Mutating an antibody Fv against a Chryseobacterium ACT domain-containing protein

An arginine on a helix, flanked by glutamates, was the most distinctive residue of the site on this ACT domain-containing protein from Chryseobacterium. Beside the helix ran strands bearing a tyrosine, a leucine and two histidines. The antibody's light chain lay mainly against the helix, and its heavy chain mainly against the strands. All structures described here, and every gain, loss or lack of change, were computed rather than measured.

The target sequence was: MKKEHKEYTITAYTEDCLGLISRINAIFSRRRISMVNFNMGPVETENIRKFVITIRETEESVQKITRQMEKQVDILEVHYHRNPYFTAIEHAS

The starting antibody was: VH: QVQLQESGPGLVAPSQSLSITCTVSGFSHPLLIINWVRQPPGKGLEWLGMIELSGEPFYNSALKSRLSISKDNSKSQVFLKMNSLHTDDTARYYCARNEHLSMAYWGQGTTVTVSS VL: DIVLTQSPASLSASVGETVTITCRASGNVFDFLAWYQQKQGKSPQLLVYYADKLADGVPSRFSGSGSGTQYSLKINSLQPDDFGSYYCQHSGEPYTFGGGTKLEIK

Modelled complex:
């Protein structure tokens, strides 16, 4: 039975600190999840970075990743949303 | 002392718009994820949408065409606008701030009555 | 979207009793489930997050449990202040609430 993968964006806001990119990347690499897109940039609030990470996965996977990220001491907030414009494609993984 | 406080119009006519302001204070980062939730009289809770730190809003899909959520970080305020009101939009409207992906802090709510 | 079905819709109990309120999800919500208490005329208050973690200041006589599609809120040794409405909530996307359970004094 094929699992339906959808496109999800995980958005996280962090205080700028050493090693954060590596720790975030490890969450995905340990799960062997390829990122469709990874973006980090500033926001108008000083010393805060916005991470925007796009993956194509099951919602279960996205929820586990989101909870794992929320546990990081430097993460101020994290959430995910499904891309409503992505046409759902069955994926045999 | 953390606090969220809603301010709204009270009475609004059908087909008009409502605007509600949520003022947030007492947090290091007051406007981390802020949600809007409503509750019609005698009924349950309905999530309307949320806005994240950068100002990107996310909406309940059933109401998306009528909703607009925005914020002003300098005033620590979040705004809800709902267009094309019906009488069944009569409800108490709350704002709530997340912690642990859950609505940990709630305002007292403001009642909006949609009536001619 | 996940639909949450709470049962019972209303419940009468006496002070000192233990009650359990259930929340059934239309799909797996894992540990993205919260419980809220709403006393008459008041704002909701968070009781439980991540299915079984008590929010700050919540008495230990409240407990959450469950997994997958079945979740419960248990209230041991009911106090007079515990009467009101209880809502479960899926804290994934989008946020959805259960229909509520009204807990009344017998």
């Amino acid at each position: 039975m094929k699992k339906e993968h959808k496109e999800y964006t995980i958005t996280a806001y962090t205080e700028d600190c050493l090693g954060l990119i590596s720790r975030i990347n490890a969450i995905f690499s340990r799960r062997r999840i390829s990122m469709v897109n990874f973006n980090m940039g500033p926001v108008e609030t000083e010393n805060i970075r916005k991470f925007v990470i796009t993956i194509r996965e099951t919602e279960e996977s996205v929820q586990k990743i989101t909870r794992q990220m929320e546990k990081q001491v430097d993460i101020l907030e994290v959430h995910y949303h499904r891309n409503p414009y992505f046409t759902a494609i069955e994926h045999a993984s | 002392q953390v606090q969220l406080q809603e301010s709204g119009p009270g009475l609004v006519a059908p087909s008009q718009s409502l605007s509600i302001t949520c003022t947030v204070s007492g947090f290091s980062h007051p406007l981390l994820i802020i949600n809007w939730v409503r509750q019609p009289p005698g009924k349950g809770l309905e999530w309307l949408g949320m806005i994240e730190l950068s100002g990107e809003p996310f909406y309940n899909s059933a109401l998306k065409s009528r909703l607009s959520i925005s914020k002003d970080n300098s005033k620590s305020q979040v705004f809800l606008k709902m267009n094309s009101l019906h009488t069944d939009d009569t409800a108490r409207y709350y704002c709530a701030r997340n912690e642990h992906l859950s609505m940990a802090y709630w305002g007292q709510g403001t009642t909006v009555t949609v009536s001619s | 979207d996940i639909v949450l079905t709470q049962s019972p819709a209303s419940l009468s109990a006496s002070v000192g009793e233990t009650v359990t309120i259930t929340c059934r999800a239309s799909g797996n919500v894992f540990d993205f489930l919260a419980w809220y208490q709403q006393k008459q005329g008041k704002s909701p208050q968070l009781l439980v997050y991540y299915a079984d973690k008590l929010a700050d200041g919540v008495p230990s006589r409240f407990s959450g449990s469950g997994s997958g599609t079945q979740y419960s809120l248990k209230i041991n040794s009911l106090q007079p202040d515990d009467f009101g409405s209880y809502y479960c909530q899926h804290s994934g996307e989008p946020y959805t609430f259960g229909g509520g359970t009204k807990l009344e004094i017998k």

Numbering is sequential along each chain. Antibody residues are marked heavy or light, and the others belong to the target. Each mutant was made from, and compared with, the best design so far, called the reference.

The first mutant changed heavy leucine 32 to histidine, and its predicted affinity was lower. In CDR-H1, the leucine had rested against target Leu76 and Glu77. The mutant could not be placed reliably on the target, so its contacts were unknown, but a polar ring was plausibly a poorer neighbour for Leu76.

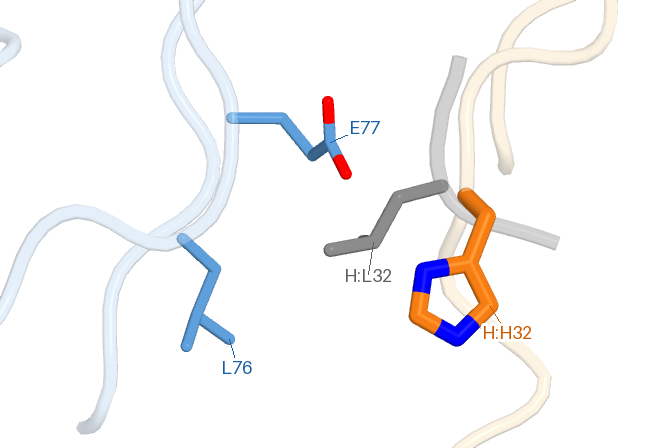
Heavy leucine 32 to histidine beside target Leu76 and Glu77, with the old side chain gray, the new one orange and target residues blue. Each close-up shows one of several predicted models, with close polar atoms joined by dashes; the discussion ignores those that don't recur across predictions.

Mutating light glycine 92 to aspartate, in CDR-L3, made predicted binding much weaker. The glycine had only grazed target Tyr80, and the mutant gave no dependable structure. There may have been little room for a side chain, or the loop may have needed a backbone shape that glycine adopts easily.

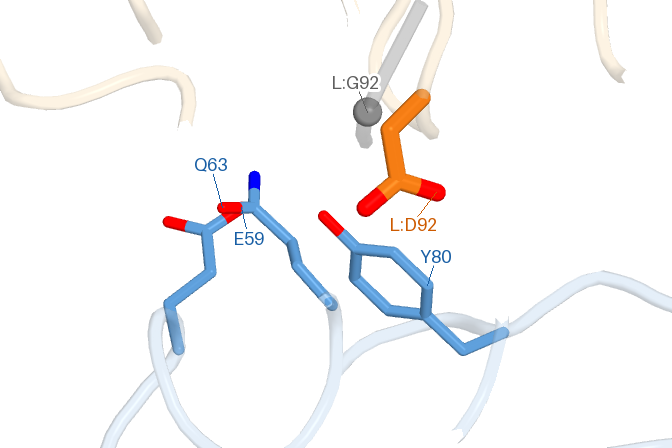
Light glycine 92 to aspartate, laid onto the reference pose near target Glu59, Gln63 and Tyr80.

A double mutant, light tyrosine 50 to aspartate with light glycine 92 to serine, was much less likely to bind, by the model. The CDR-L2 tyrosine had lain against target Arg67 and hydrogen-bonded to Glu70. Aspartate would remove the ring and could repel Glu70, but the new arrangement was uncertain, and this mutant alone could not separate the two mutations.

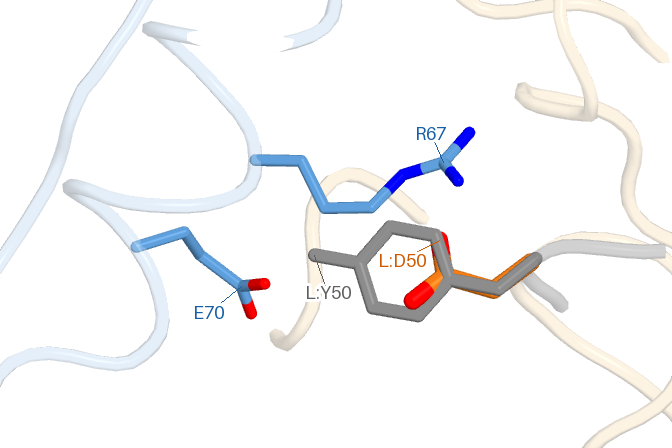
Light tyrosine 50 to aspartate, with target Arg67 and Glu70.

With light glycine 92 changed to phenylalanine, predicted affinity was much lower. No trustworthy pose showed what replaced the slight contact with target Tyr80. Since a neutral ring had fared like aspartate, charge alone seemed an unlikely explanation.

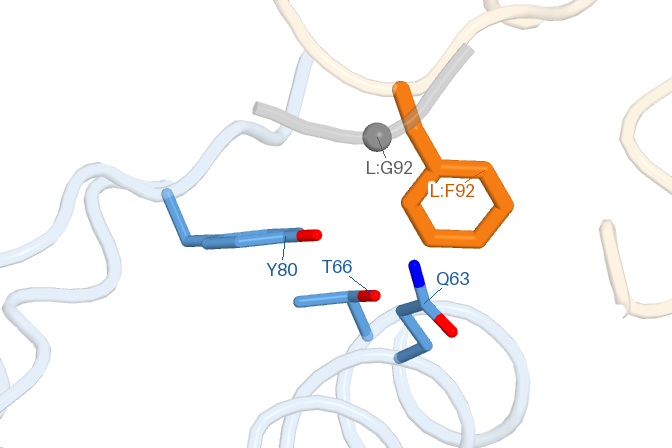
Light glycine 92 to phenylalanine, with target Gln63, Thr66 and Tyr80.

The single mutant of light glycine 92 to serine was predicted to bind more weakly. Its placement was also unresolved, but a penalty for so small a side chain supported a need for glycine's size or flexibility. The loss was milder than in the double mutant, suggesting that light Asp50 had carried a cost of its own.

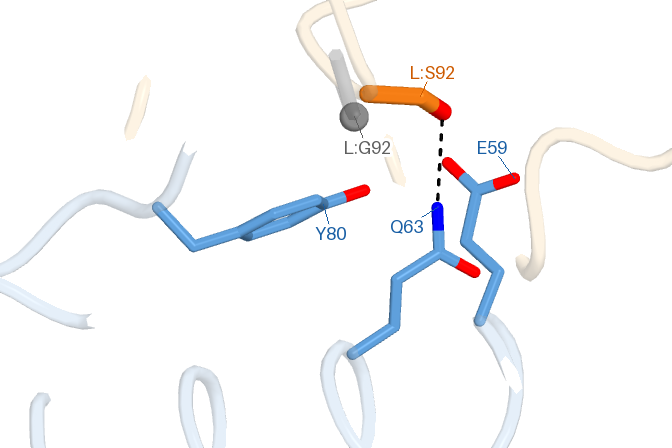
Light glycine 92 to serine, with target Glu59, Gln63 and Tyr80.

Changing heavy histidine 29 to leucine, in CDR-H1, gave much weaker predicted binding. The histidine had touched target Leu76, which might have seemed a good partner for another leucine. Its flat ring or hydrogen-bonding ability perhaps mattered, although there was no reliable mutant structure to check.

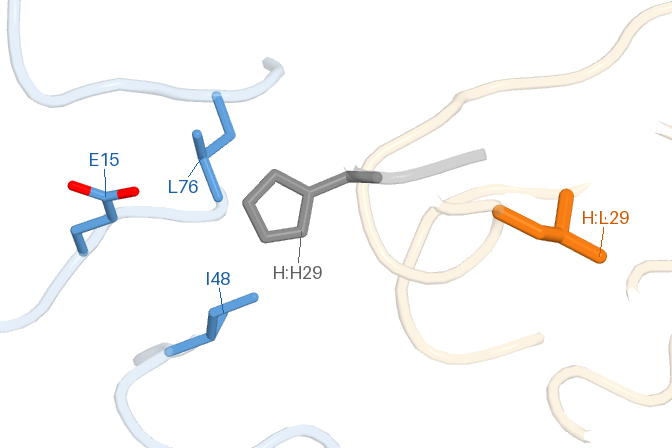
Heavy histidine 29 to leucine, laid onto the reference pose near target Glu15, Ile48 and Leu76.

The mutation of heavy leucine 53 to isoleucine lowered predicted affinity. This CDR-H2 leucine had nestled against target Tyr13 and Ile48 and made a backbone hydrogen bond to Glu77. Isoleucine branches closer to the backbone and may have disturbed that fit, but its contacts could not be established.

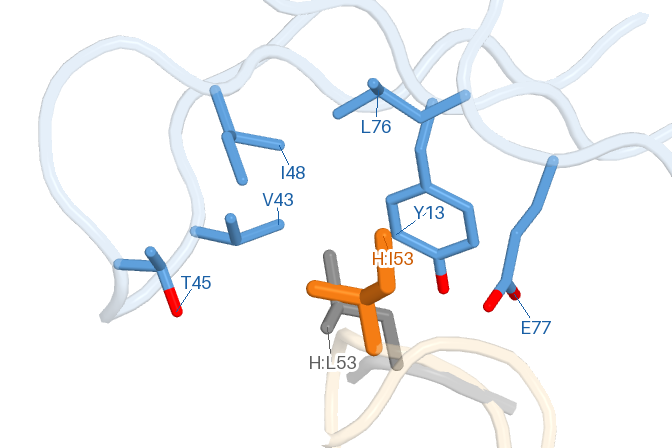
Heavy leucine 53 to isoleucine, with target Tyr13, Ile48, Leu76 and Glu77.

Heavy isoleucine 33 to asparagine, combined with light aspartate 31 to tyrosine, left the antibody less likely to bind, by the model. The CDR-H1 isoleucine had packed against target Glu77 and His79, with a backbone hydrogen bond to Glu77, while the CDR-L1 aspartate had formed a salt bridge with Arg67. Losing either the nonpolar side chain or the charge could have been responsible, and the pose was too uncertain to say more. The starting design remained the reference.

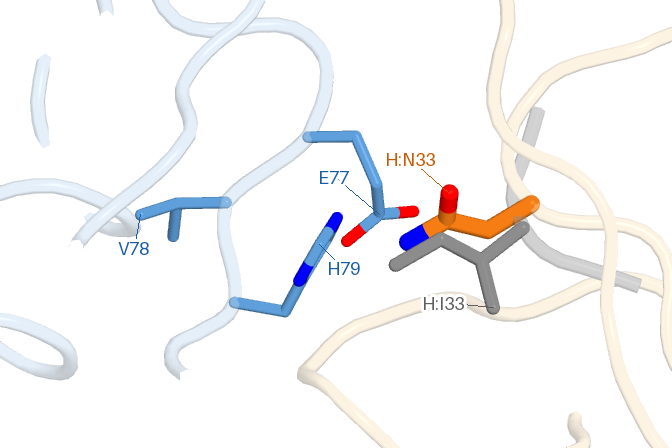
Heavy isoleucine 33 to asparagine, with target Glu77, Val78 and His79.

When heavy serine 54 was changed to glycine, the antibody was predicted to bind much more tightly. The CDR-H2 serine had touched and hydrogen-bonded to target Tyr13 and Lys50, whereas glycine kept only the backbone bond to Tyr13. Elsewhere, heavy His100 gained a backbone hydrogen bond to Glu70, and heavy Leu32 lost contact with Glu77. These changes hardly explained so large a gain; perhaps glycine let the loop turn with less strain. This mutant became the reference.

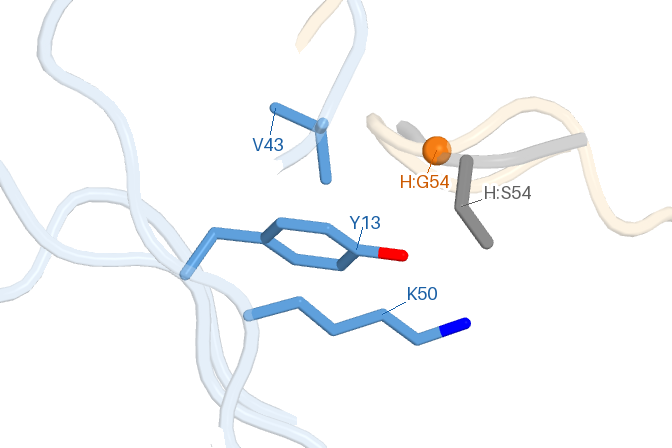
Heavy serine 54 to glycine, with target Tyr13, Val43 and Lys50.

Mutating heavy histidine 29 to tyrosine left predicted affinity about the same. In the new reference, the histidine hydrogen-bonded to target Glu15 as well as touching Leu76. Tyrosine did both and also reached Ile48. Together with the leucine result, this suggested that the position suited a ring with a polar group. The histidine was kept.

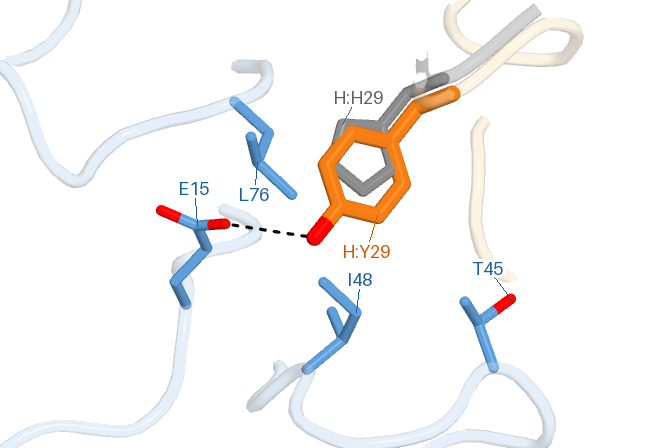
Heavy histidine 29 to tyrosine, with target Glu15, Ile48 and Leu76.

With heavy leucine 101 changed to asparagine, in CDR-H3, predicted binding was stronger. The leucine's packing against target Thr66 and Val78 gave way to a hydrogen bond with the Val78 backbone, suggesting that an amide suited this exposed stretch of strand. Heavy Glu52 and heavy Glu56 also gained salt bridges to Lys50, and light Val29 a backbone hydrogen bond to Gln63, while heavy His100 lost its backbone bond to Glu70. The mutation joined heavy Gly54 in the reference.

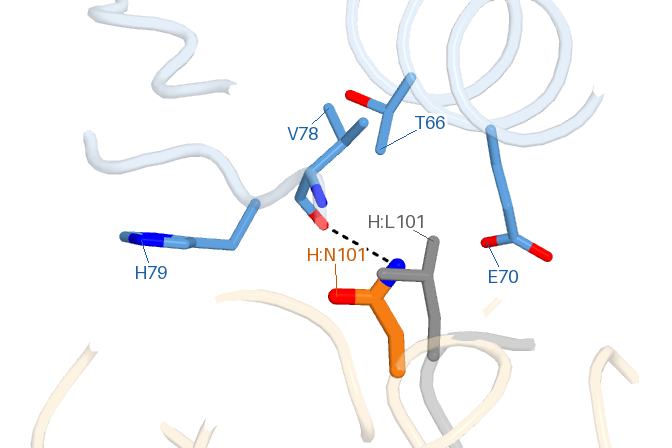
Heavy leucine 101 to asparagine, with target Thr66, Glu70, Val78 and His79.

A mutant pairing heavy methionine 50 to tyrosine with light glutamate 93 to aspartate had higher predicted affinity. In CDR-H2, the methionine had leaned on target His79, whereas the tyrosine hydrogen-bonded to His81. In CDR-L3, the shorter aspartate preserved the glutamate's packing against His81 and its bond to the Arg82 backbone, and added a hydrogen bond to His81. Heavy Leu53 now reached Leu76, although the salt bridges to Lys50 were lost. Polar recognition of His81 by both chains may have brought the gain, but neither mutation was tested alone. Both were carried into the reference.

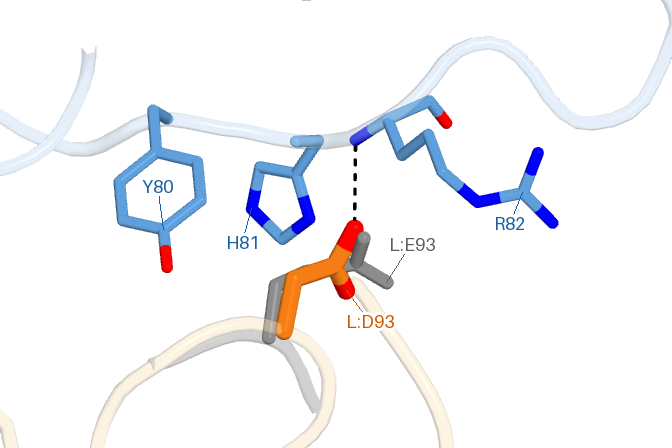
Light glutamate 93 to aspartate, with target Tyr80, His81 and Arg82.

Changing light tyrosine 50 to phenylalanine weakened predicted binding. The ring still lay against target Arg67 and Glu70, but without the hydroxyl it made no hydrogen bond to Glu70. Light Val29 and light Asp31 lost backbone bonds to Gln63, and heavy Leu53 left Leu76, while light Asp93 gained contact with Tyr80. The hydroxyl probably helped to seat the light chain on the helix.

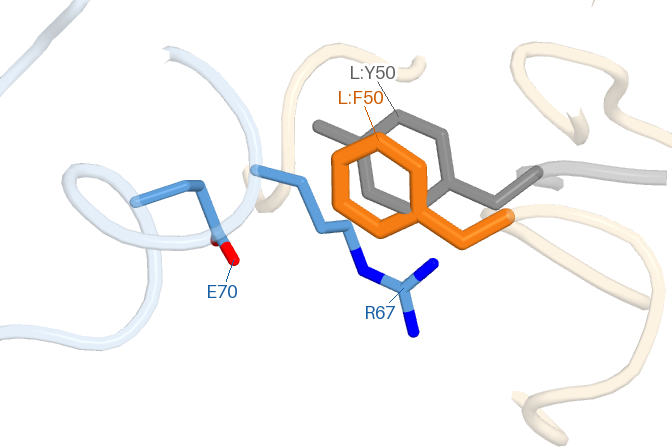
Light tyrosine 50 to phenylalanine, with target Arg67 and Glu70.

The combination of heavy phenylalanine 58 to isoleucine and light tyrosine 50 to histidine was predicted to bind much more weakly. The CDR-H2 phenylalanine had spanned target His79 and His81, but isoleucine reached only His81. Light His50 still touched Arg67 and hydrogen-bonded to Glu70, though it no longer packed against that glutamate. Heavy Leu53 lost its contact with Leu76 and light Asp31 its backbone bond to Gln63, while heavy His100 regained its backbone bond to Glu70. Reduced packing was a possible cause, but it could not be assigned to one mutation.

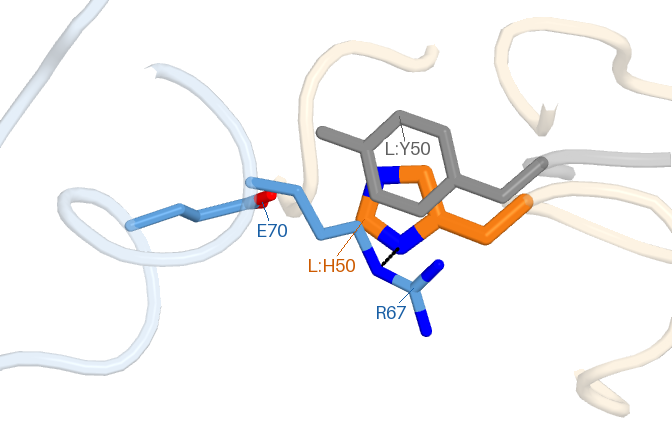
Light tyrosine 50 to histidine, with target Arg67 and Glu70.

After heavy phenylalanine 58 was mutated to leucine, predicted binding was essentially unchanged. Leucine kept the contact with target His81 and gave up His79. Heavy Glu52 gained a salt bridge to Lys50 and no longer sat near the like charge of Glu77, perhaps compensating, while heavy Leu53 lost Leu76. Contact with His79 from this position thus seemed dispensable, so the preceding loss may have come from light His50 or from isoleucine's branching. The reference was retained.

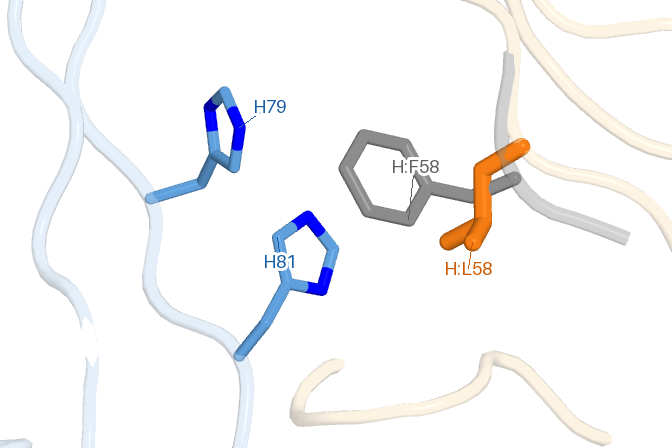
Heavy phenylalanine 58 to leucine, with target His79 and His81.

The best design overall carried heavy Tyr50, heavy Gly54, heavy Asn101 and light Asp93. It was predicted to bind much more tightly than the starting antibody, and its interface was modelled with confidence.

Its sequence was: VH: QVQLQESGPGLVAPSQSLSITCTVSGFSHPLLIINWVRQPPGKGLEWLGYIELGGEPFYNSALKSRLSISKDNSKSQVFLKMNSLHTDDTARYYCARNEHNSMAYWGQGTTVTVSS VL: DIVLTQSPASLSASVGETVTITCRASGNVFDFLAWYQQKQGKSPQLLVYYADKLADGVPSRFSGSGSGTQYSLKINSLQPDDFGSYYCQHSGDPYTFGGGTKLEIK

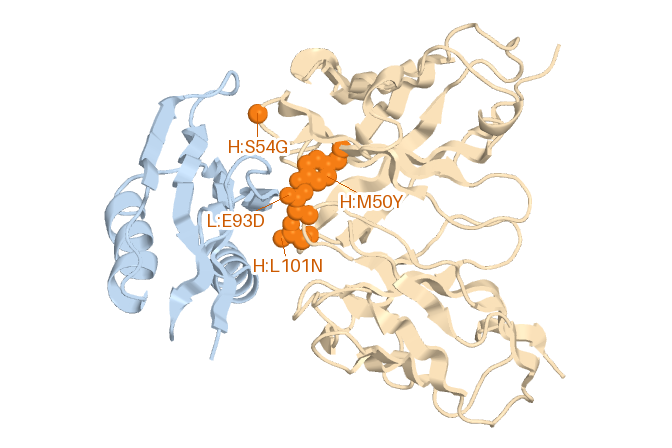
The final complex, with the target pale blue, the antibody pale orange and the side chains that differ from the start as orange spheres.

On the target's helix, the predictions favored light Tyr50, which offered a ring to Arg67 and a hydroxyl to Glu70, alongside the acidic light Asp31 and the untested aromatic residues light Phe30 and light Phe32. On the strands, they favored leucines at heavy 32 and 53 against Leu76, Ile48 and Tyr13, with heavy Ile33 beside Glu77. Heavy 29 accepted histidine or tyrosine, and heavy 58 phenylalanine or leucine. The predicted gains came from glycine at heavy 54, an amide at heavy 101 facing the Val78 backbone, and heavy Tyr50 together with light Asp93 around His81. The predictions argued against adding a side chain at light 92, removing the hydroxyl at light 50, placing leucine at heavy 29 or histidine at heavy 32, and moving the branch point at heavy 53.